Engineer: The target is molybdopterin-guanine dinucleotide biosynthesis protein B from Hippea.

Target sequence: MRPFFIGFVGHSGMGKTTLIEKLIKRFSQDGYVVGAIKHDAHEFEIDYPGKDSYRMKHAGAKRVVLSSAQKFALIEDRDEEKDLDQIKELFDDCDIVFVEGYKLGDIVKIEVHRKEKGDNLLINQGVENIVAVASDEKLNLPVKCFDIDGIDGLVSFIKTFLKHNENT

Starting minibinder: SRKKRIKMLIKYFKLPAKNSKGKKKKDHKFAAKLLEKLESGKVTLEEAAEIARKKGVRVLYLYLVVVLS

In silico complex, binder last:
């Protein structure tokens, strides 16, 4: 069965990560194998000074692997960014993958919005594949608008996509 | 209402996509035309979903069976 990928897009500070954390918890509790992808447009660090892997990486290693019976981690420098299709290949054992970012990616997306940003909505700017908006206000849109603070409606909506992903 | 959402969705598929050219432009034209047939009553929602499924325009199919349903 192919994993279902669903994106979360919106302006910085709109609560995309918090929403994804809630969804990961809920879908995991419901028995789904859940993956996550975050697109970061800037250099990032996921390790701490003093850790063996941090030291190895910062001594000049192109690639460091941490491996145990319970976890696997890969840290590598790249000259060219992996594209979304290449990253998706890592998730064949997942049922659903929540993707933060990749506004221009070829995946269905939920726009995350709060009223403090006004009517500056990506769906009105031609950002493709937006199938719903999660917001703290009611909006007049071509798609459904869900309450960002109470995720039950959004959970049910996403599960409907999973049903139809299996039928295609 | 669904009729209002169909009209708005037609407009959405007609918006210029920021980086979409070539292949996605064709799918958007197809989507807009099929939604216009749905709006006018020339096809039912169920018929439109089957047409989109057979054409292989997966995102349009999902709009019809999930978003508009």
């Amino acid at each position: 069965m192919r994993p279902f990928f669903i994106g979360f897009v919106g302006h910085s500070g709109m609560g995309k990560t918090t929403l994804i954390e809630k969804l990961i918890k809920r879908f995991s509790q419901d028995g789904y194998v859940v993956g996550a992808i975050k697109h970061d447009a800037h250099e990032f660090e996921i390790d701490y000074p003093g850790k063996d892997s941090y030291r190895m990486k910062h001594a000049g290693a192109k690639r460091v692997v941490l491996s145990s019976a319970q976890k696997f981690a890969l840290i590598e420098d790249r000259d060219e960014e992996k594209d979304l299709d290449q990253i998706k290949e890592l998730f064949d054992d997942c049922d659903i993958v929540f993707v933060e970012g990749y506004k221009l990616g070829d995946i269905v997306k939920i726009e995350v919005h709060r009223k403090e940003k006004g009517d500056n909505l990506l769906i009105n700017q031609g950002v493709e594949n937006i199938v719903a908006v999660a917001s703290d206000e009611k909006l007049n849109l071509p798609v459904k608008c869900f309450d960002i603070d109470g995720i039950d409606g959004l959970v049910s909506f996403i599960k409907t996509f999973l049903k139809h992903n299996e039928n295609t | 209402s669904r009729k209002k959402r169909i009209k708005m969705l037609i407009k959405y598929f007609k918006l210029p996509a920021k980086n979409s050219k070539g292949k996605k432009k064709k799918d958007h034209k197809f989507a807009a035309k099929l939604l216009e047939k749905l709006e006018s009553g020339k096809v039912t929602l169920e018929e439109a979903a089957e047409i989109a499924r057979k054409k292989g325009v997966r995102v349009l199919y999902l709009y019809l069976v999930v978003v508009l349903s």

Analyst: Every structure and outcome here is a computed prediction, with no experimental measurement behind it.

Engineer: Suppose the binder carries L15F, H28Y and L62Y. Does it become a poorer binder?

Analyst: No, it is predicted to be about as good. Binder Y62 extends beyond leucine's contact with target F161 to F4, H164 and T168, and hydrogen-bonds to N165. Y28 gains a hydrogen bond to target E128, and F15 reaches Q125. Losses elsewhere, including binder K24's packing against target D106, may offset this. The starting design remains the parent sequence.

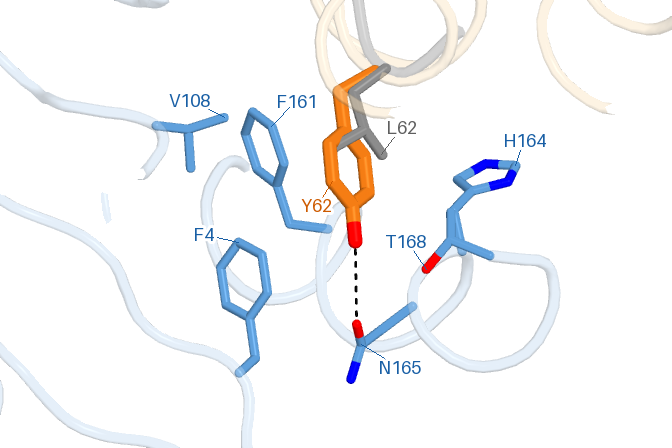
L62Y near target F4, F161, H164 and N165, with the old side chain gray, the new one orange and target residues blue. In every panel, a dashed line is a polar contact in that particular model; some don't hold up in repeat predictions, and the text doesn't count them.

Engineer: What's the effect of A17D, R58E and V65I?

Analyst: Strongly negative in the prediction, with no reliable bound structure. Binder A17 lies against target E128, where aspartate could be repelled, and R58 hydrogen-bonds to target N165 and T168, a donor role glutamate cannot fill. V65 rests on target H164. Any of these swaps could be responsible.

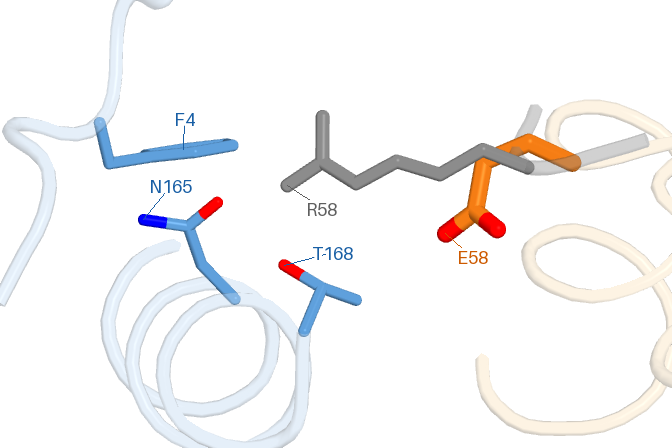
R58E with target F4, N165 and T168.

Engineer: Are P16A and H28N tolerated without loss of affinity?

Analyst: Yes, and predicted affinity improves greatly. Binder N28 hydrogen-bonds to target E128, which histidine only leaned against, although S20 loses its own bond to E128. Position 16 grazes the target either way, but replacing proline may relax the first helix: binder L15 now meets target Q125, and N19 bonds to that residue's backbone. The credit can't be divided, and both swaps enter the parent sequence.

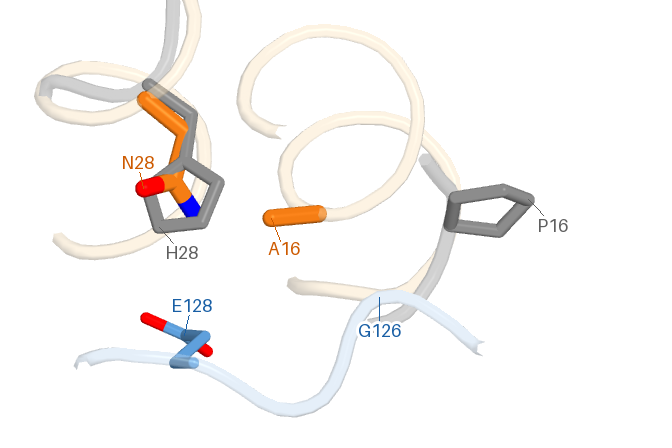
P16A and H28N near target G126 and E128, with the old binder laid onto the new pose.

Engineer: Do L9I, N19Y and L62I favour binding or disfavour it?

Analyst: They strongly disfavour it in the model. Binder I9 keeps its contact with target P142, but Y19 loses the bond to the Q125 backbone, and I62 trades target H164 for V131. Binder Y63 also slips off target N129 and I130, so the damage may be spread out.

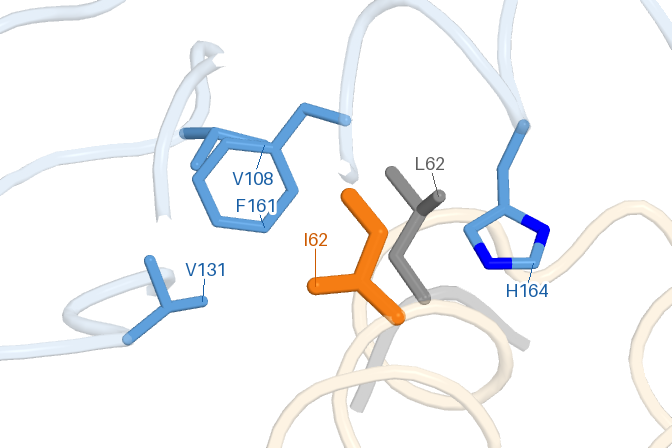
L62I with target V108, V131, F161 and H164.

Engineer: Would a variant with K24I and Y63P bind better or worse than the parent sequence?

Analyst: Far worse, by prediction, and its placement is uncertain. Binder K24 lies against target E128, while Y63 covers target N129, I130 and V131 and bonds to the I130 backbone. Isoleucine removes a complementary charge, and proline removes the ring and probably distorts the fourth helix.

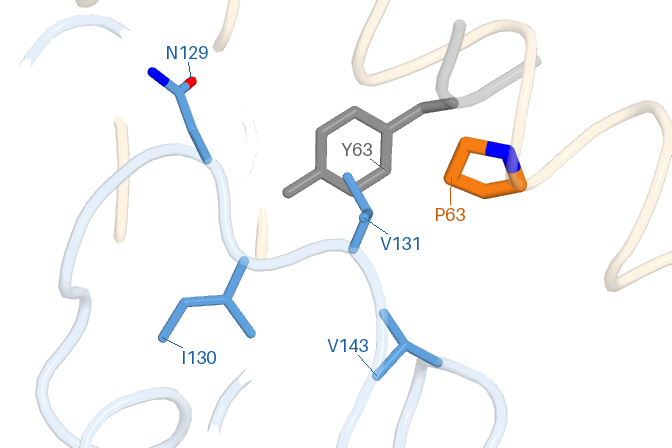
Y63P with target N129, I130, V131 and V143.

Engineer: Suppose K25R is present. Does binding suffer?

Analyst: No, it is expected to stay about the same. Both side chains are positive and neither holds a steady contact with the target. The parent sequence keeps lysine.

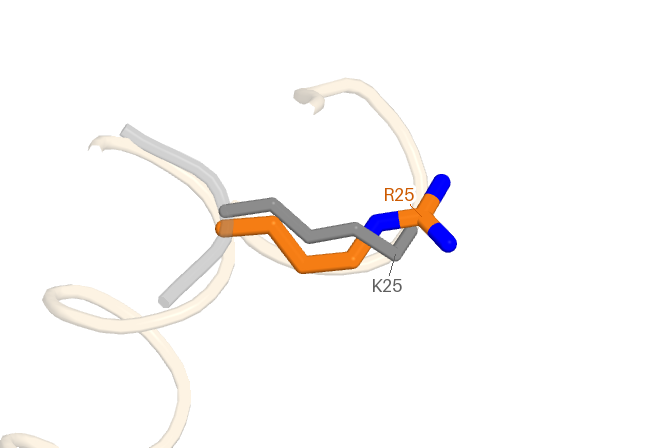
K25R, with no target residue close enough to draw.

Engineer: What's the effect of S20E and Y61L?

Analyst: Negative, as modelled. Binder S20 only brushes target E128, whereas glutamate presses a like charge against it, a plausible penalty. L61 also gives up tyrosine's faint contact with target H164 and T168.

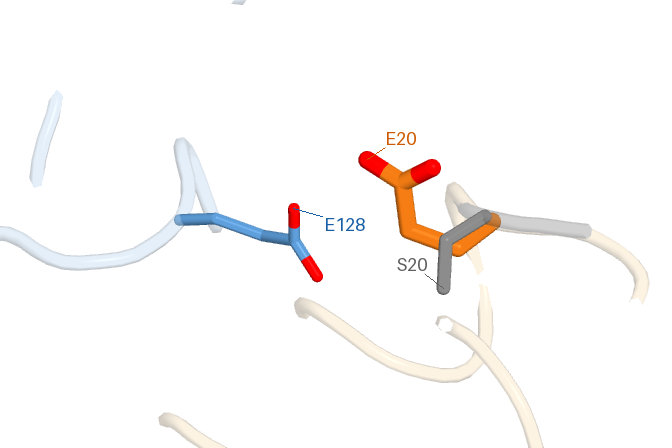
S20E with target E128.

Engineer: Are L9K and V65I tolerated?

Analyst: No, much predicted affinity is lost, and no dependable pose emerges. Lysine puts a charge where binder L9 rests on the nonpolar ring of target P142. But V65I, beside target H164, has now appeared in two variants without a clear pose, so it is also suspect.

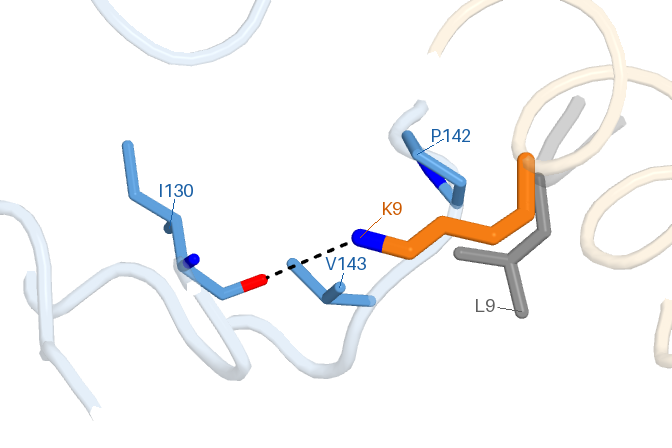
L9K with target I130, P142 and V143.

Engineer: Do V57L and L62F favour binding?

Analyst: The prediction says they do, and both join the parent sequence. Binder L62 touches target F161 and H164; phenylalanine keeps those and adds F4, V108, N165 and T168. A broad ring seems suited to this partly aromatic patch. Binder Y61 also gains a hydrogen bond to target N167. Position 57 makes no steady contact, though an indirect contribution is possible.

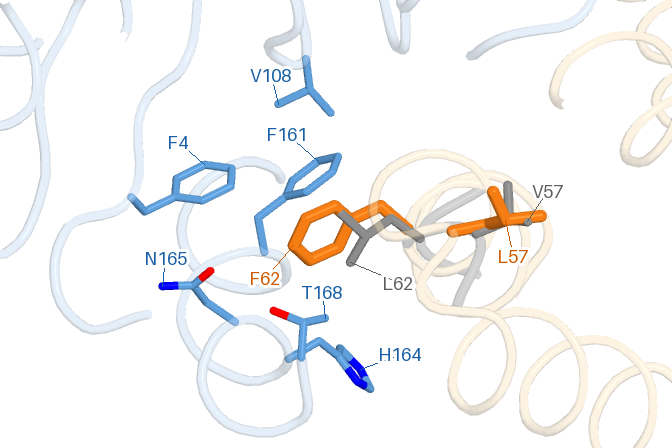
L62F and V57L, with target F4, V108, F161, H164, N165 and T168.

Engineer: Would F62V alone bind better or worse?

Analyst: Far worse than the parent sequence, in the model. Valine reaches only target F161, and the bond from binder Y61 to target N167 disappears. This single swap shows that position 62 matters, probably because a short side chain leaves the patch unfilled.

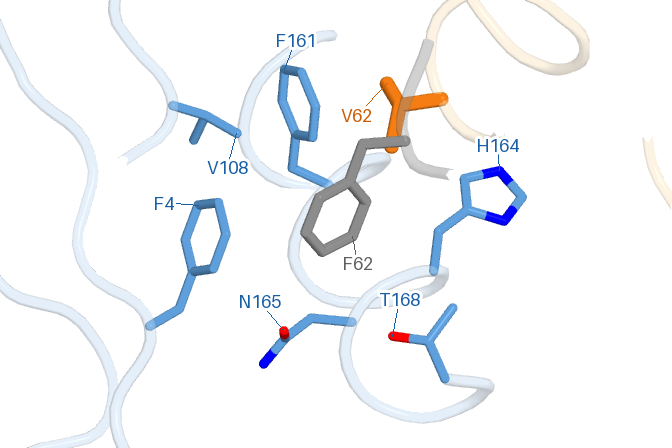
F62V with target F4, V108, F161, H164, N165 and T168.

Engineer: Suppose we have M8K, K26R and S69G. Is that a poorer binder?

Analyst: No, a better one by prediction, and all three are kept. Binder M8 lies along target N140, L141 and P142. Lysine retains P142 and hydrogen-bonds to N140, while binder R5 gains a bond to the P142 backbone. Neither R26 nor G69 holds a steady contact, so M8K is the likeliest contributor, though it isn't isolated.

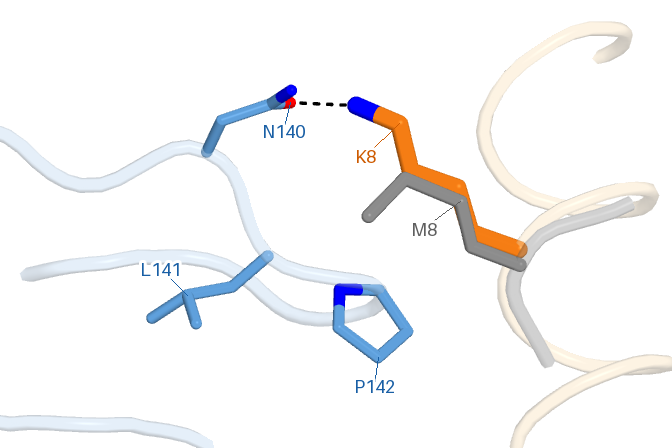
M8K with target N140, L141 and P142.

Engineer: What's the effect of R5M and V65K?

Analyst: Strongly negative, as computed. Binder R5 hydrogen-bonds to the backbone of target P142 and V143. Methionine cannot donate such bonds and only skims P142. K65 loses valine's contact with target H164, and binder R58 loses its bond to T168, so both helices give up some hold.

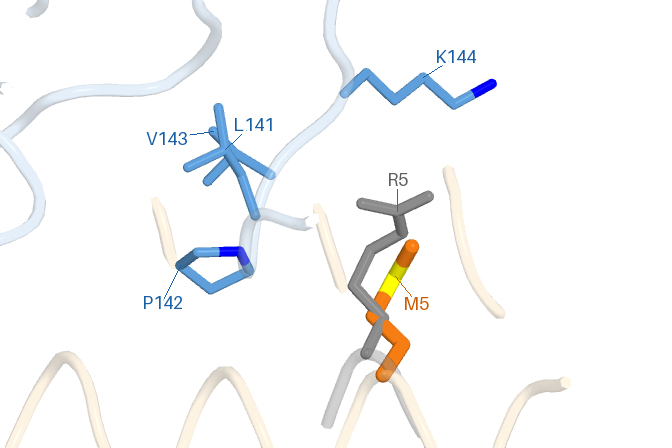
R5M with target L141, P142, V143 and K144.

Engineer: Are V59T and F62W tolerated?

Analyst: No, predicted affinity falls sharply. Binder T59 gains a hydrogen bond to target N129 but loses valine's nonpolar contact with V108. W62 keeps phenylalanine's partners except T168. Tryptophan may be too bulky, or threonine too polar, but these modest contact changes don't fully explain the drop.

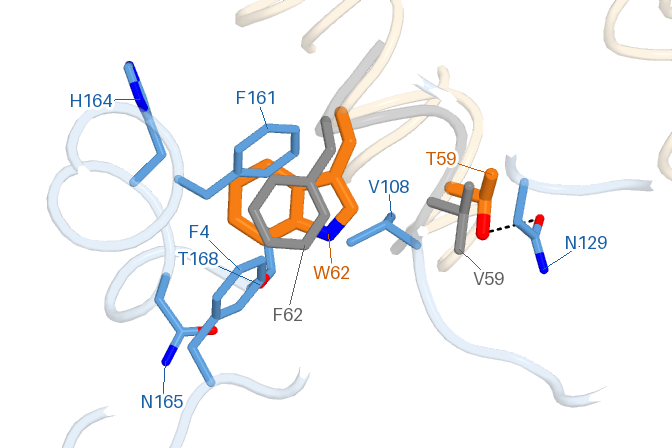
F62W and V59T, with target F4, V108, N129, F161, H164, N165 and T168.

Engineer: Does L64F favour binding or disfavour it?

Analyst: It favours it in the model and enters the parent sequence. Neither residue steadily touches the target, so contacts don't explain the gain. The ring might support the binder's own fold.

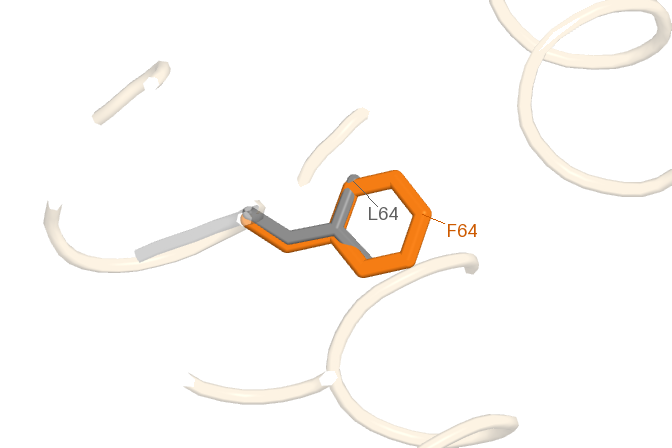
L64F, with no target residue near enough to draw.

Engineer: Would a variant with K8H and Y63V bind better or worse?

Analyst: Far worse, according to the prediction. Binder H8 stays on target P142 but loses the bond to N140. V63 loses all of tyrosine's hold on target N129, I130 and V131, presumably because it is too short and has no hydroxyl.

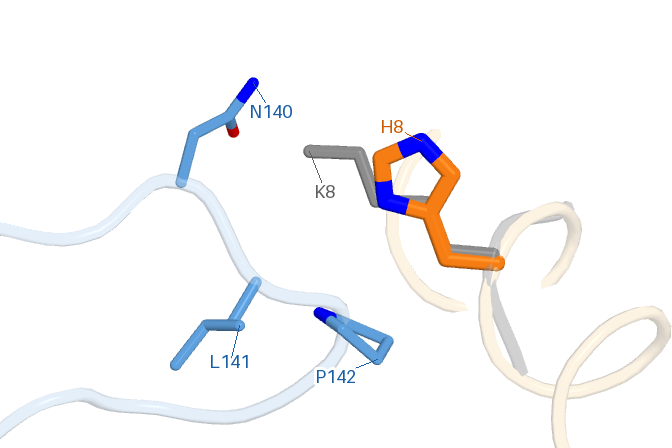
K8H with target N140, L141 and P142.

Engineer: Suppose Y63A and V65N are present. Does the binder get poorer?

Analyst: Yes, it is expected to be much poorer. Binder N65 still touches target H164, but A63 has no steady contact, and binder V59 leaves target V108. Every replacement of Y63 fares badly, which suggests it is an anchor, although each comes with another swap.

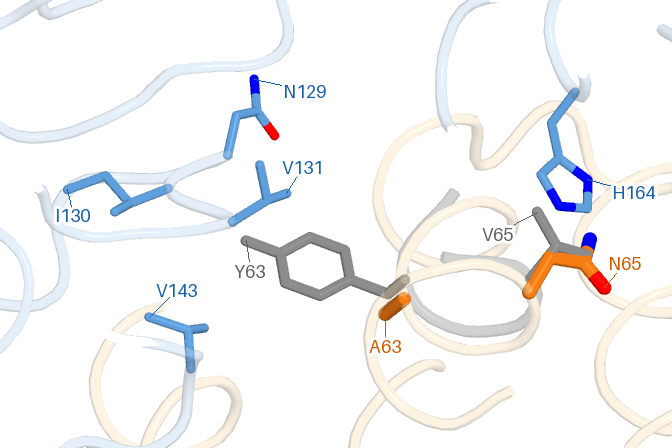
Y63A and V65N, with target N129, I130, V131, V143 and H164.

Engineer: Which design is best overall?

Analyst: The one carrying M8K, P16A, K26R, H28N, V57L, L62F, L64F and S69G. It is predicted to bind far better than the starting design, with a confidently modelled interface.

Final sequence: SRKKRIKKLIKYFKLAAKNSKGKKKRDNKFAAKLLEKLESGKVTLEEAAEIARKKGLRVLYFYFVVVLG

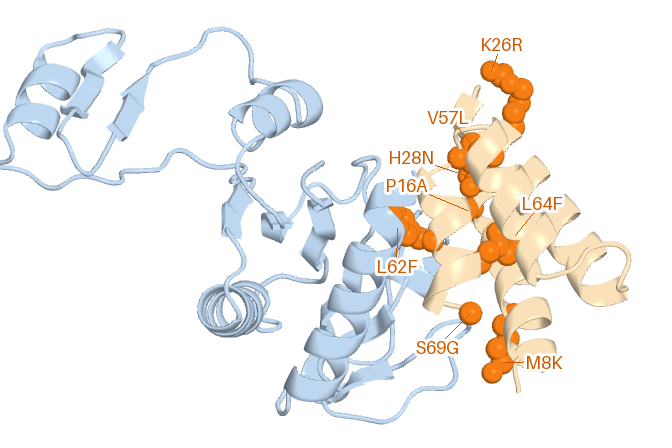
The final complex, with the target pale blue, the binder pale orange and side chains that differ from the start as orange spheres.

Engineer: So what does this target want from a binder?

Analyst: The predictions favour phenylalanine at binder position 62, against target F4, V108, F161 and H164, with nonpolar V59, V65, V66 and V67 nearby. They favour tyrosines at 12 and 63, whose rings pack around the target's 123–131 stretch while they hydrogen-bond to its backbone. Y12 is never varied, so its case rests on contacts alone.

Around these, the preferred designs place hydrogen-bond donors: binder R5 and K8 at the target's 140–143 loop, N19 at Q125, N28 at E128, and R58 at N165 and T168. They also keep leucine at 9 against target P142, with alanine at 16 and phenylalanine at 64.

The clearest thing to avoid is a small side chain at 62. Variants with several swaps also argue against shrinking Y63, removing those donors, or placing acidic residues near target E128.